Side-chain edits to a minibinder against an ABC transporter substrate-binding protein

The binder covered a helical face of its target, an ABC transporter substrate-binding protein from Noviherbaspirillum pedocola, along with some neighbouring loops. That surface mixes hydrophobic side chains with small residues and a few charges. All structures and binding effects described here were computed, and none was measured.

Target sequence: MTVHLIVYFTLARAGAQAIRKVYDMGWRPQQQYMTYVAAFIKSTFEPAGLDKSTGVMSLAYVKDTAQSTWDKDAETIEFKEFMKKYVPNEDVTSGIAVGGYLSAQAIEYVLRQAGDNLTRENVLRQATSLKNVRFKMMLPGLTLNNSSTNYSPYSKFQLLRFNGKEMEQIGEIMSGK

Starting binder, 63 residues: SLEEEMEKLIKEGKSDAYYVSLAYTLKVLLELKINMSFDDVKALVIYIQQILFPYFEKIMEKS

Predicted complex (target, then binder):
């Protein structure tokens, strides 16, 4: 059977090793996808080798700061200002930083909903009751709703492909189903 | 104090996703004037992230 597709479900270090291994073994699949949580230039593609990582695709659900598309976006500017003030040594082009920022906004939401009742039970209740919530740095039109077993039709993704230098936007923002 | 822990965190210059979340959460707790130990803050951040992480994975799987 000829391999036409590889999908990487790893964290950054293992993902870099896998990309390098695939390339060094001479495997040239038609498509390579990596889970977004590992598809980052500084933490994954540089250690793997930029040339060996060229063509790797991922689906972003955030405003990716490894591309210039969002440089004038108000939420992106605010994110970078937060990082400069509170986490000045982190590379803002790392999606790991954006992931932490989103997680923290979810924590803020839970804290504000829980009020004075910070028991594990109430924290769990609030964290599992997200209804049409949007956090800064999410793609436009994307909302979170974890009170349903079916994901909202408002789920949005951006296909990206690494071109050897930056993450290249492929097509328009897509609706996930 | 949480103010002292924030200053210490910034000076340490650590840079992973956990520290981004922690810095932001400390900022929020200071604004809300919530009094809790730094160990409890760290545990809260981890606890909430563990609840939310599988939900984000499910969103990715549907793409």
């Amino acid at each position: 059977m000829t391999v036409h597709l590889i999908v990487y479900f790893t964290l950054a270090r293992a993902g870099a090793q896998a990309i390098r291994k695939v390339y060094d073994m001479g495997w040239r699949p038609q498509q390579q996808y990596m889970t977004y949580v590992a598809a980052f230039i500084k933490s994954t593609f540089e250690p793997a080798g930029l040339d060996k990582s060229t063509g790797v695709m991922s689906l972003a659900y955030v405003k990716d700061t490894a591309q210039s598309t969002w440089d004038k976006d108000a939420e992106t500017i605010e994110f970078k200002e937060f990082m400069k003030k509170y986490v000045p040594n982190e590379d803002v082009t790392s999606g790991i930083a954006v992931g932490g920022y989103l997680s923290a906004q979810a924590i803020e939401y839970v804290l504000r909903q829980a009020g004075d009742n910070l028991t594990r039970e109430n924290v769990l209740r609030q964290a599992t009751s997200l209804k049409n919530v949007r956090f800064k740095m999410m793609l436009p039109g994307l909302t979170l709703n974890n009170s349903s077993t079916n994901y909202s039709p408002y789920s949005k993704f951006q296909l990206l492909r690494f071109n050897g230098k930056e993450m290249e936007q492929i097509g328009e923002i897509m609706s996930g189903k | 104090s949480l103010e002292e822990e924030m200053e210490k965190l910034i000076k340490e210059g650590k840079s992973d996703a956990y520290y981004v979340s922690l810095a932001y959460t400390l900022k929020v707790l200071l604004e809300l004037k919530i009094n809790m130990s730094f160990d409890d803050v760290k545990a809260l951040v981890i606890y909430i992230q563990q609840i939310l992480f599988p939900y984000f994975e499910k969103i990715m799987e549907k793409s």

The binder's second and third helices supplied most of the starting interface, with the first and fourth at its edges. Each variant was built on the working design, the best one up to that point, and compared with it.

V20S+S21A+L52A was predicted to be very harmful. In the binder's second helix, V20 had nestled among target M83, V87, A97, G100 and Y101, while S21 hydrogen-bonded to the backbone of target G100. L52, in the third helix, made only glancing contact. The variant could not be placed reliably on the target. Putting a polar serine in valine's largely hydrophobic niche is a plausible cause, though the edits were made together.

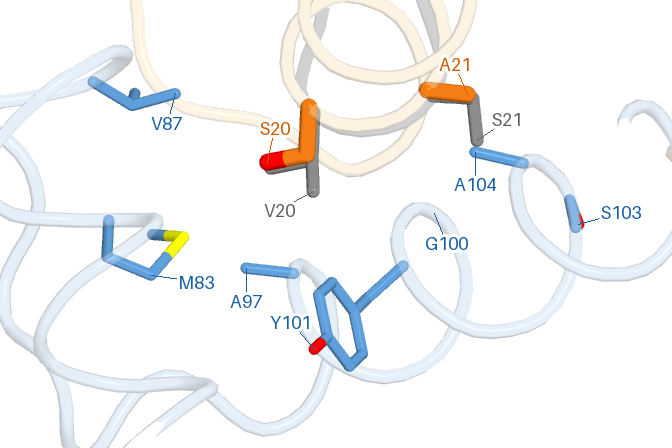
V20S and S21A near target M83, V87, G100 and Y101, with old side chains in gray, new ones in orange and target residues in blue. Dashes in these pictures mark polar contacts in a single prediction; the text counts only contacts that most of the models share.

S21D+L32E+L44V also came out as very harmful in the prediction, again without a trustworthy binding mode. Aspartate at 21 would ordinarily be unable to donate serine's hydrogen bond and might bury a charge. The other edits replaced a leucine resting on target R112 and shortened one that reached target L111 and V123. Any of these could have contributed.

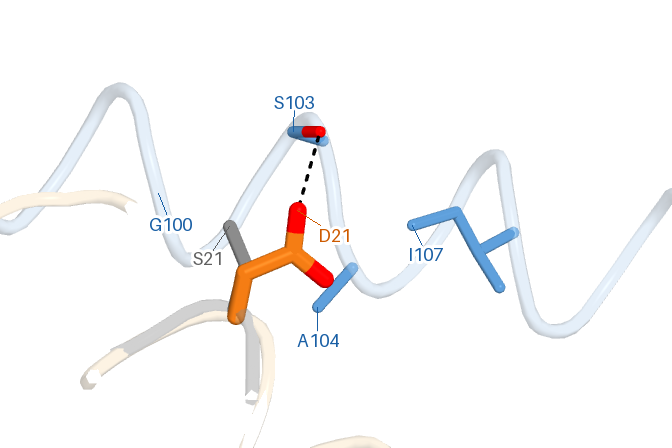
S21D beside target G100, S103, A104 and I107.

M6W+Y55T+F56I was predicted to be harmful. Tryptophan kept the first helix's contact with target Y86, but threonine lost the tyrosine's hold on target L144, N145, N146 and Y151, including a backbone hydrogen bond. The binder shifted, bringing I56 against target F9 and T10. The new contacts evidently did not compensate, and the starting sequence remained the working design.

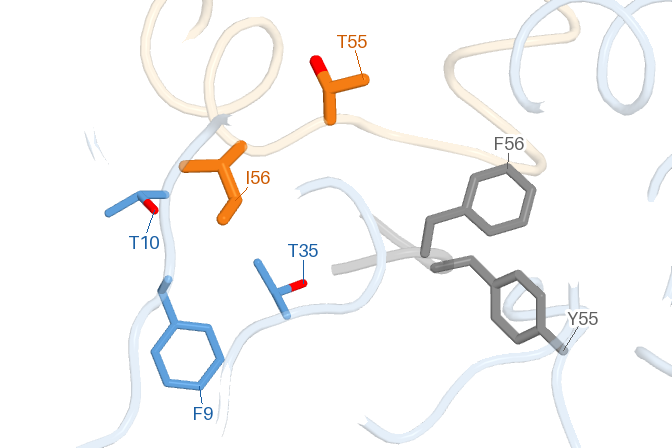
F56I and Y55T near target F9, T10 and T35, with the old binder overlaid on the new pose.

For D16G+Q49M+L52F the prediction was helpful, and it became the working design. Where leucine had only brushed the surface, F52 settled against target A106, A127 and L130, a hydrophobic hollow whose small alanines plausibly leave room for a ring. G16, in the loop before the second helix, formed a backbone hydrogen bond to target E90, and removing aspartate may have eased repulsion there. M49 gave up glutamine's hydrogen bond to target S103. The binder also moved, so the gain belongs to the set.

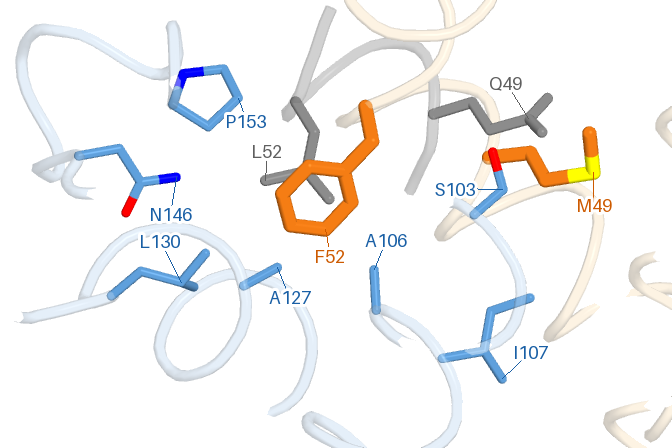
L52F and Q49M with target S103, A106, I107, A127 and L130.

A17L+S21T+Y24F was predicted to be strongly harmful. L17 reached target G99, and T21 kept the bond to target G100 while also meeting S103. F24 stayed among target F82, Y101, A104 and Q105 but lost its contact and hydrogen bond with E108. That loss could matter, as could extra bulk at 17 and 21, where the helices approach closely.

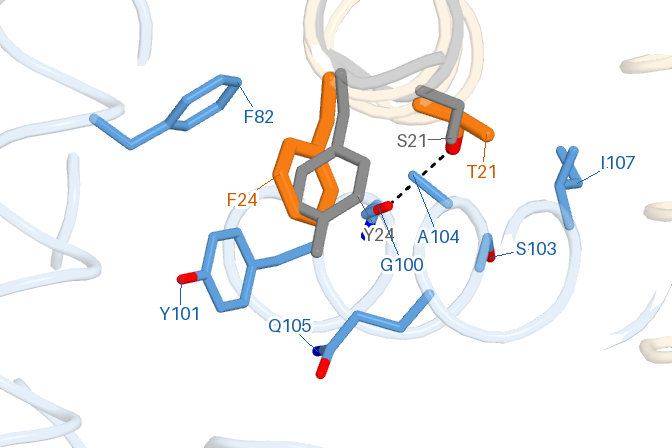
Y24F and S21T with target F82, G100, Y101, A104 and Q105.

Y55G+I59L+M60D looked harmless in the prediction, but offered no gain and was not kept. Glycine removed the tyrosine's contacts, by then with target Y151, S152 and P153. L59 found target L11 and I96, while position 60 stayed unengaged. Either the tyrosine was dispensable here or the new contacts made up for it.

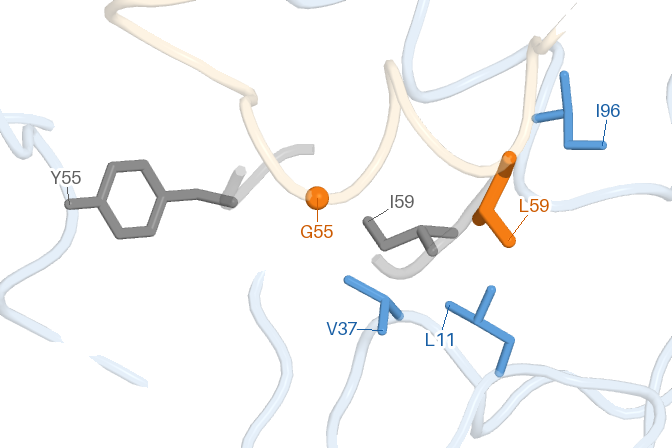
I59L and Y55G near target L11, V37 and I96, with the old binder superimposed on the new pose.

A17P alone was predicted to be helpful and joined the working design. Alanine had only grazed target I96 and G100, whereas proline sat firmly against I96. Binder V20 also regained contact with target A97, and several third-helix contacts rearranged. Position 17 begins the second helix, where proline needs no backbone NH to maintain the helix. Its ring probably added hydrophobic surface while stiffening that turn.

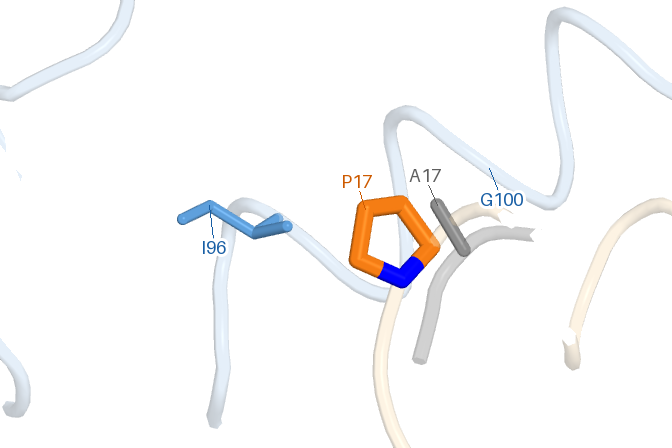
A17P next to target I96 and G100.

K14G was predicted to be harmless, with no real change, and was left out. This loop lysine had only skimmed target V87, and glycine stayed just as peripheral, near V87 and N89. The side chain apparently added little.

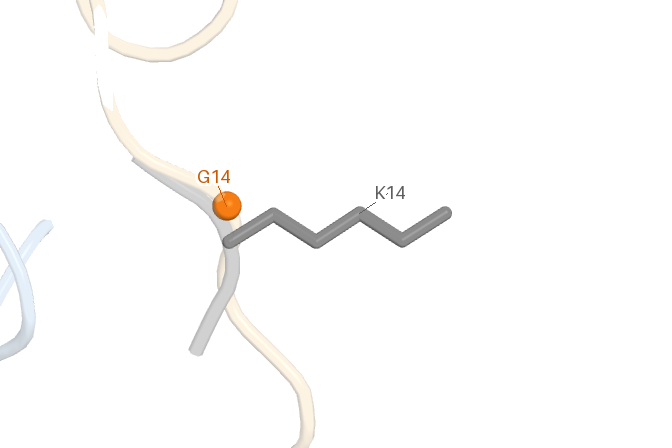
K14G, with no target residue near enough to be shown.

The prediction for Y19L+S21V+F52L was harmful. L19 made firmer contact with target V87, but V21 could not form serine's bond to target G100. F52 had spanned target S103, A106, A127, L130 and P153, with a backbone hydrogen bond to Y154, and leucine retained only A127. Binder E31 also came close to the like-charged target E108. An underfilled hollow is one of several reasonable explanations.

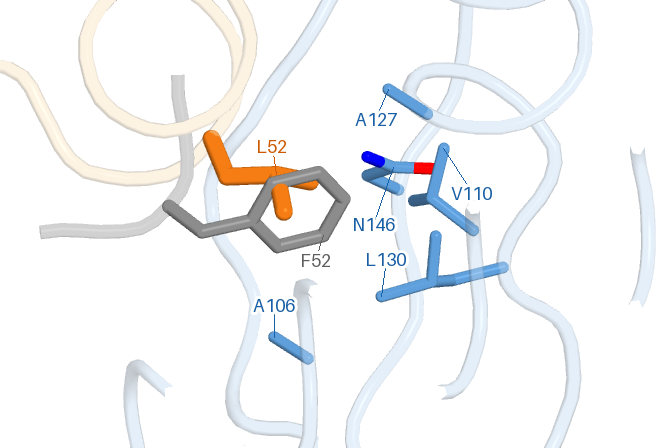
F52L near target A106, A127 and L130, with the old binder laid over the new pose.

K62W registered as harmless in the prediction and was not adopted. Near the end of the fourth helix, tryptophan leaned on target L11 as lysine had. A larger hydrophobic surface bought nothing apparent at this edge.

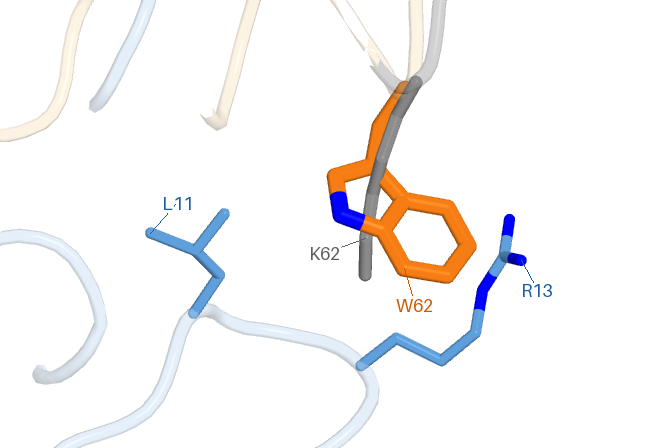
K62W beside target L11 and R13.

I48W was predicted to be harmful. In the third helix, isoleucine had rested against target A106 and I107, and tryptophan extended to V110 and A127 as well. Elsewhere, however, binder S21 lost its hydrogen bond, and binder L29 and L44 both came off target L111. The ring seems to have been too large, gaining local contacts by displacing others.

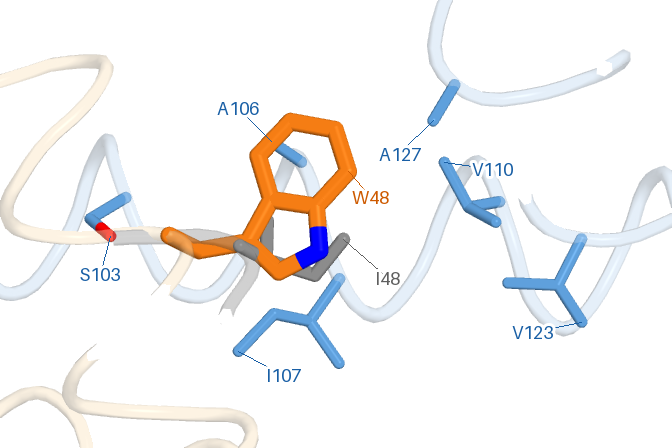
I48W among target A106, I107, V110 and A127.

K14E+Y24F+L29I proved harmless in the model, without improving on the working design. E14 remained marginal and I29 kept leucine's contact with target L111. F24 retained all the tyrosine's neighbours, including target E108, and gave up the hydrogen bond. This suggests that the ring matters more than its hydroxyl, and that losing that bond alone is a poor explanation for A17L+S21T+Y24F.

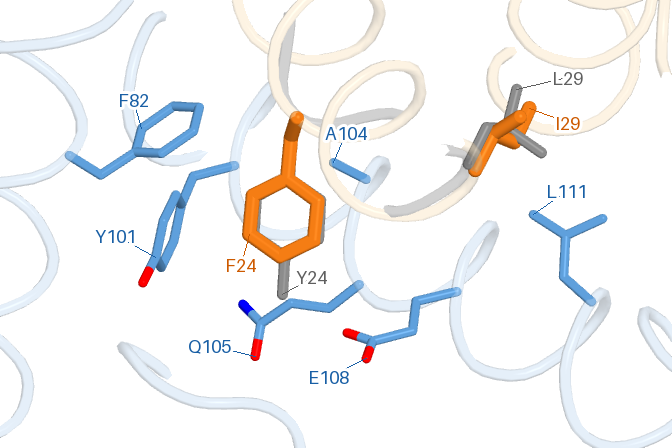
Y24F and L29I with target F82, Y101, Q105, E108 and L111.

F52I+P54V+K58E was predicted to be harmful. Isoleucine held target A127 and P153 but let go of S103, A106, L130 and the bond to Y154. In the following loop, valine lost proline's contact with target Y154, while E58 gained one with target L11. The branched side chain probably filled the hollow less well, although losing the rigid proline may have cost something too.

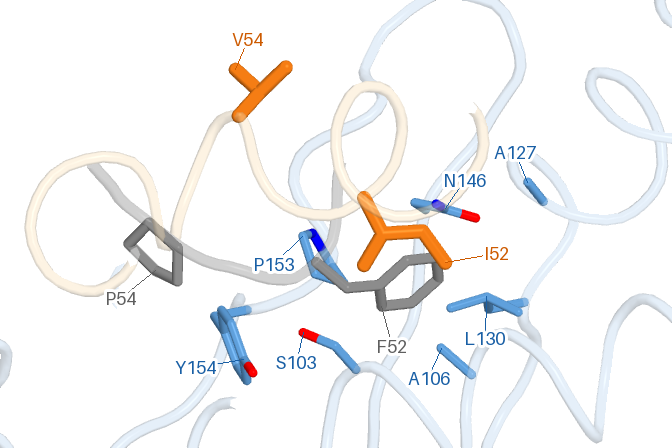
F52I and P54V near target A106, A127, L130, P153 and Y154.

With K27E+V28Y+Y47R, the predicted effect was very harmful. Y47 had lain across target R120, V123 and L124, whereas arginine hardly reached R120, a residue of like charge. E27 hydrogen-bonded to target Y86 but left F82. The larger Y28 added contact with target L111, while binder Y24, L29 and L32 came off target E108, L111 and R112, respectively. Lost hydrophobic cover and crowding along the second helix are both plausible causes.

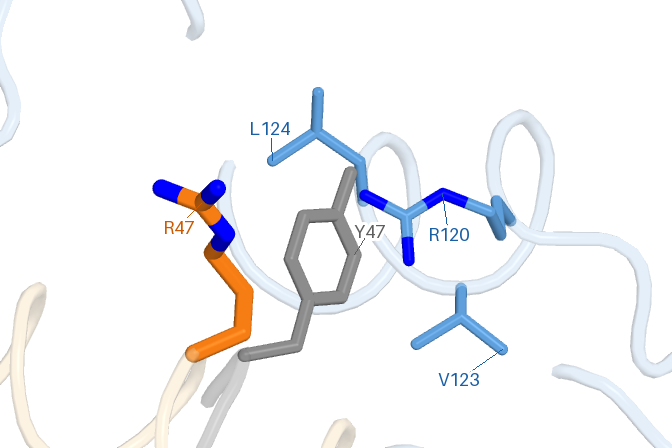
Y47R facing target R120, V123 and L124.

S21A by itself was predicted to be harmless, and serine was retained. Alanine kept the contact with target A104 while giving up the bond to target G100. Small size therefore seems more important here than hydrogen bonding, consistent with the poor showing of variants carrying aspartate, threonine or valine. It also points toward V20S or L52A as the trouble in the first variant.

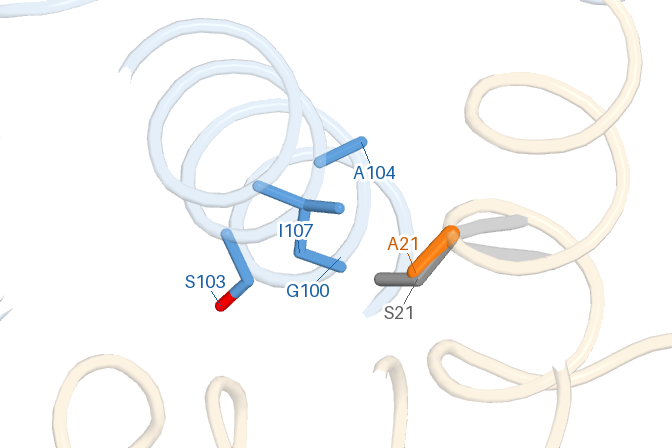
S21A beside target G100, S103 and A104.

L44F+I48V+M49L was harmful according to the prediction. F44 added target V110 and V123 to leucine's I107 and L111, V48 exchanged target A106 for V110, and L49 reached target I107. Farther away, binder V20 lost target A97 and Y101. Reshaping the third helix's face may have unseated the second, though the contacts do not single out an edit.

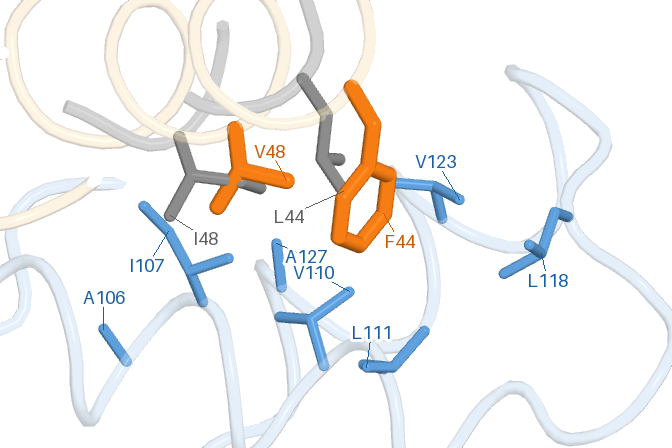
L44F and I48V with target I107, V110, L111 and V123.

K62R was predicted to be harmless and was not carried forward. Arginine gave up lysine's contact with target L11 and approached the positively charged target R13. Neither change had a clear cost, perhaps because this end of the binder is exposed and mobile.

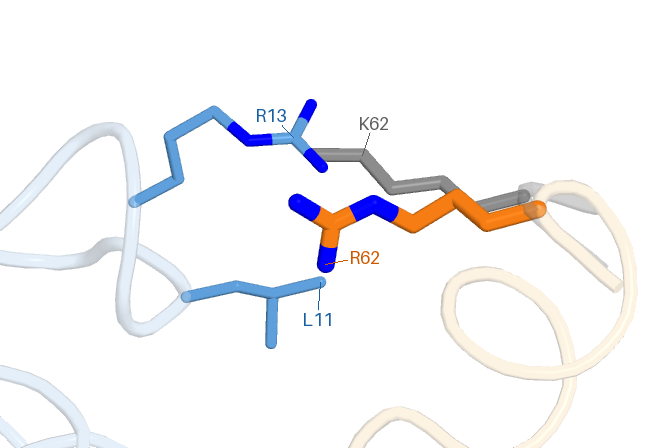
K62R near target L11 and R13.

L29I+L44G+F52V came out as harmful in the model. I29 still met target L111, but glycine abandoned the contacts of L44 with target I107 and L111. Valine at 52 reached only target A106 and A127. Since L29I had been tolerated in another combination, the two reductions in size are the likelier causes, and glycine may also have weakened the helix.

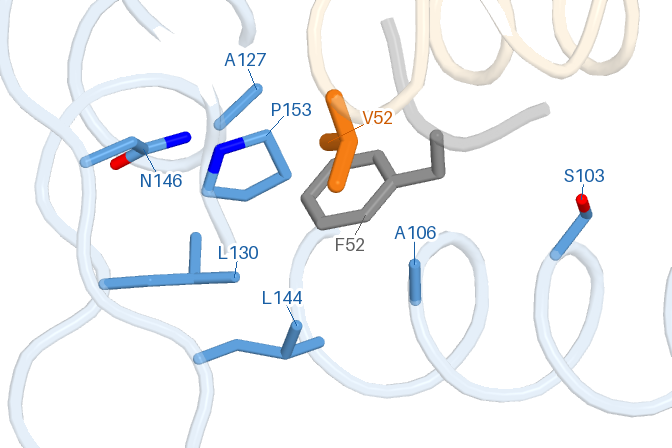
F52V near target A106, A127, L130 and P153.

S15G+K27A+K62M was predicted to be harmless, leaving the working design unchanged. G15 loosened the loop's contact with target E90, A27 kept target Y86 but lost F82, and M62 stayed on target L11. Binder E31 gained a salt bridge with target R112, which may have offset the losses.

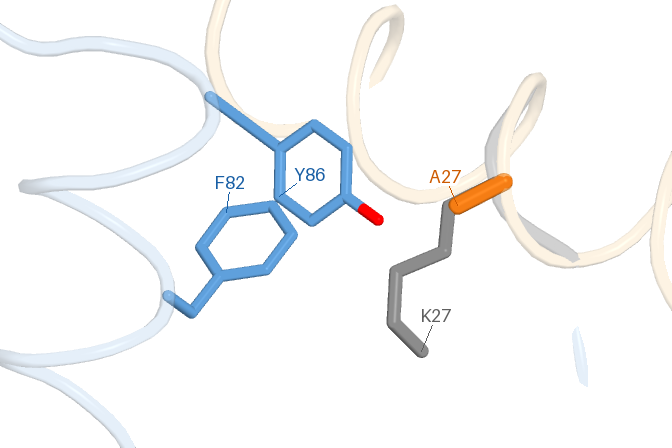
K27A beside target F82 and Y86.

The best design overall carried D16G+A17P+Q49M+L52F. It was predicted to be a large improvement on the start, with a confidently modelled interface.

Final binder: SLEEEMEKLIKEGKSGPYYVSLAYTLKVLLELKINMSFDDVKALVIYIMQIFFPYFEKIMEKS

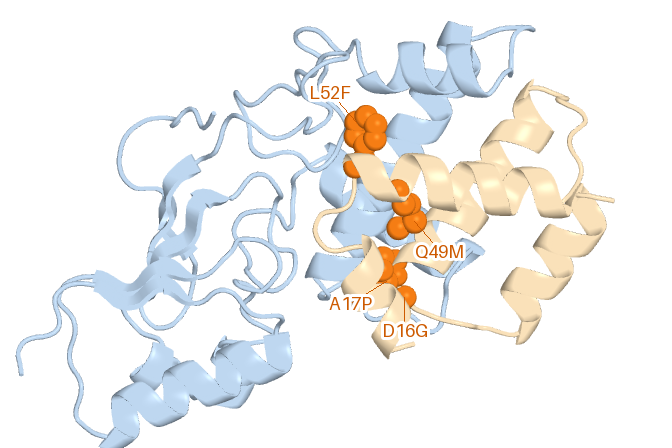
The final complex, with the target in pale blue, the binder in pale orange and the side chains that differ from the start as orange spheres.

For this target, the predictions favor two helices with closely fitted, mostly hydrophobic faces. On the binder's second helix, that means proline at 17 against target I96, valine at 20 in the niche around target M83, V87 and Y101, serine or alanine at 21 opposite target G100, and an aromatic ring at 24 between target F82 and Y101. On the third, they favor leucine at 44 and isoleucine at 48 around target I107, tyrosine at 47 over target V123 and L124, and phenylalanine at 52 in the hollow formed by target A106, A127 and L130. The single-edit evidence covers 17, 21 and 48, while the other preferences are inferred from combinations and contacts.

The predictions argue against tryptophan at 48 and, less directly, against larger residues at 21, a polar residue at 20, arginine at 47 and smaller side chains at 44 or 52. Binder positions 14 and 62 tolerated varied chemistry without benefit. Extra contacts were most promising when they filled available space and left the rest of the interface seated.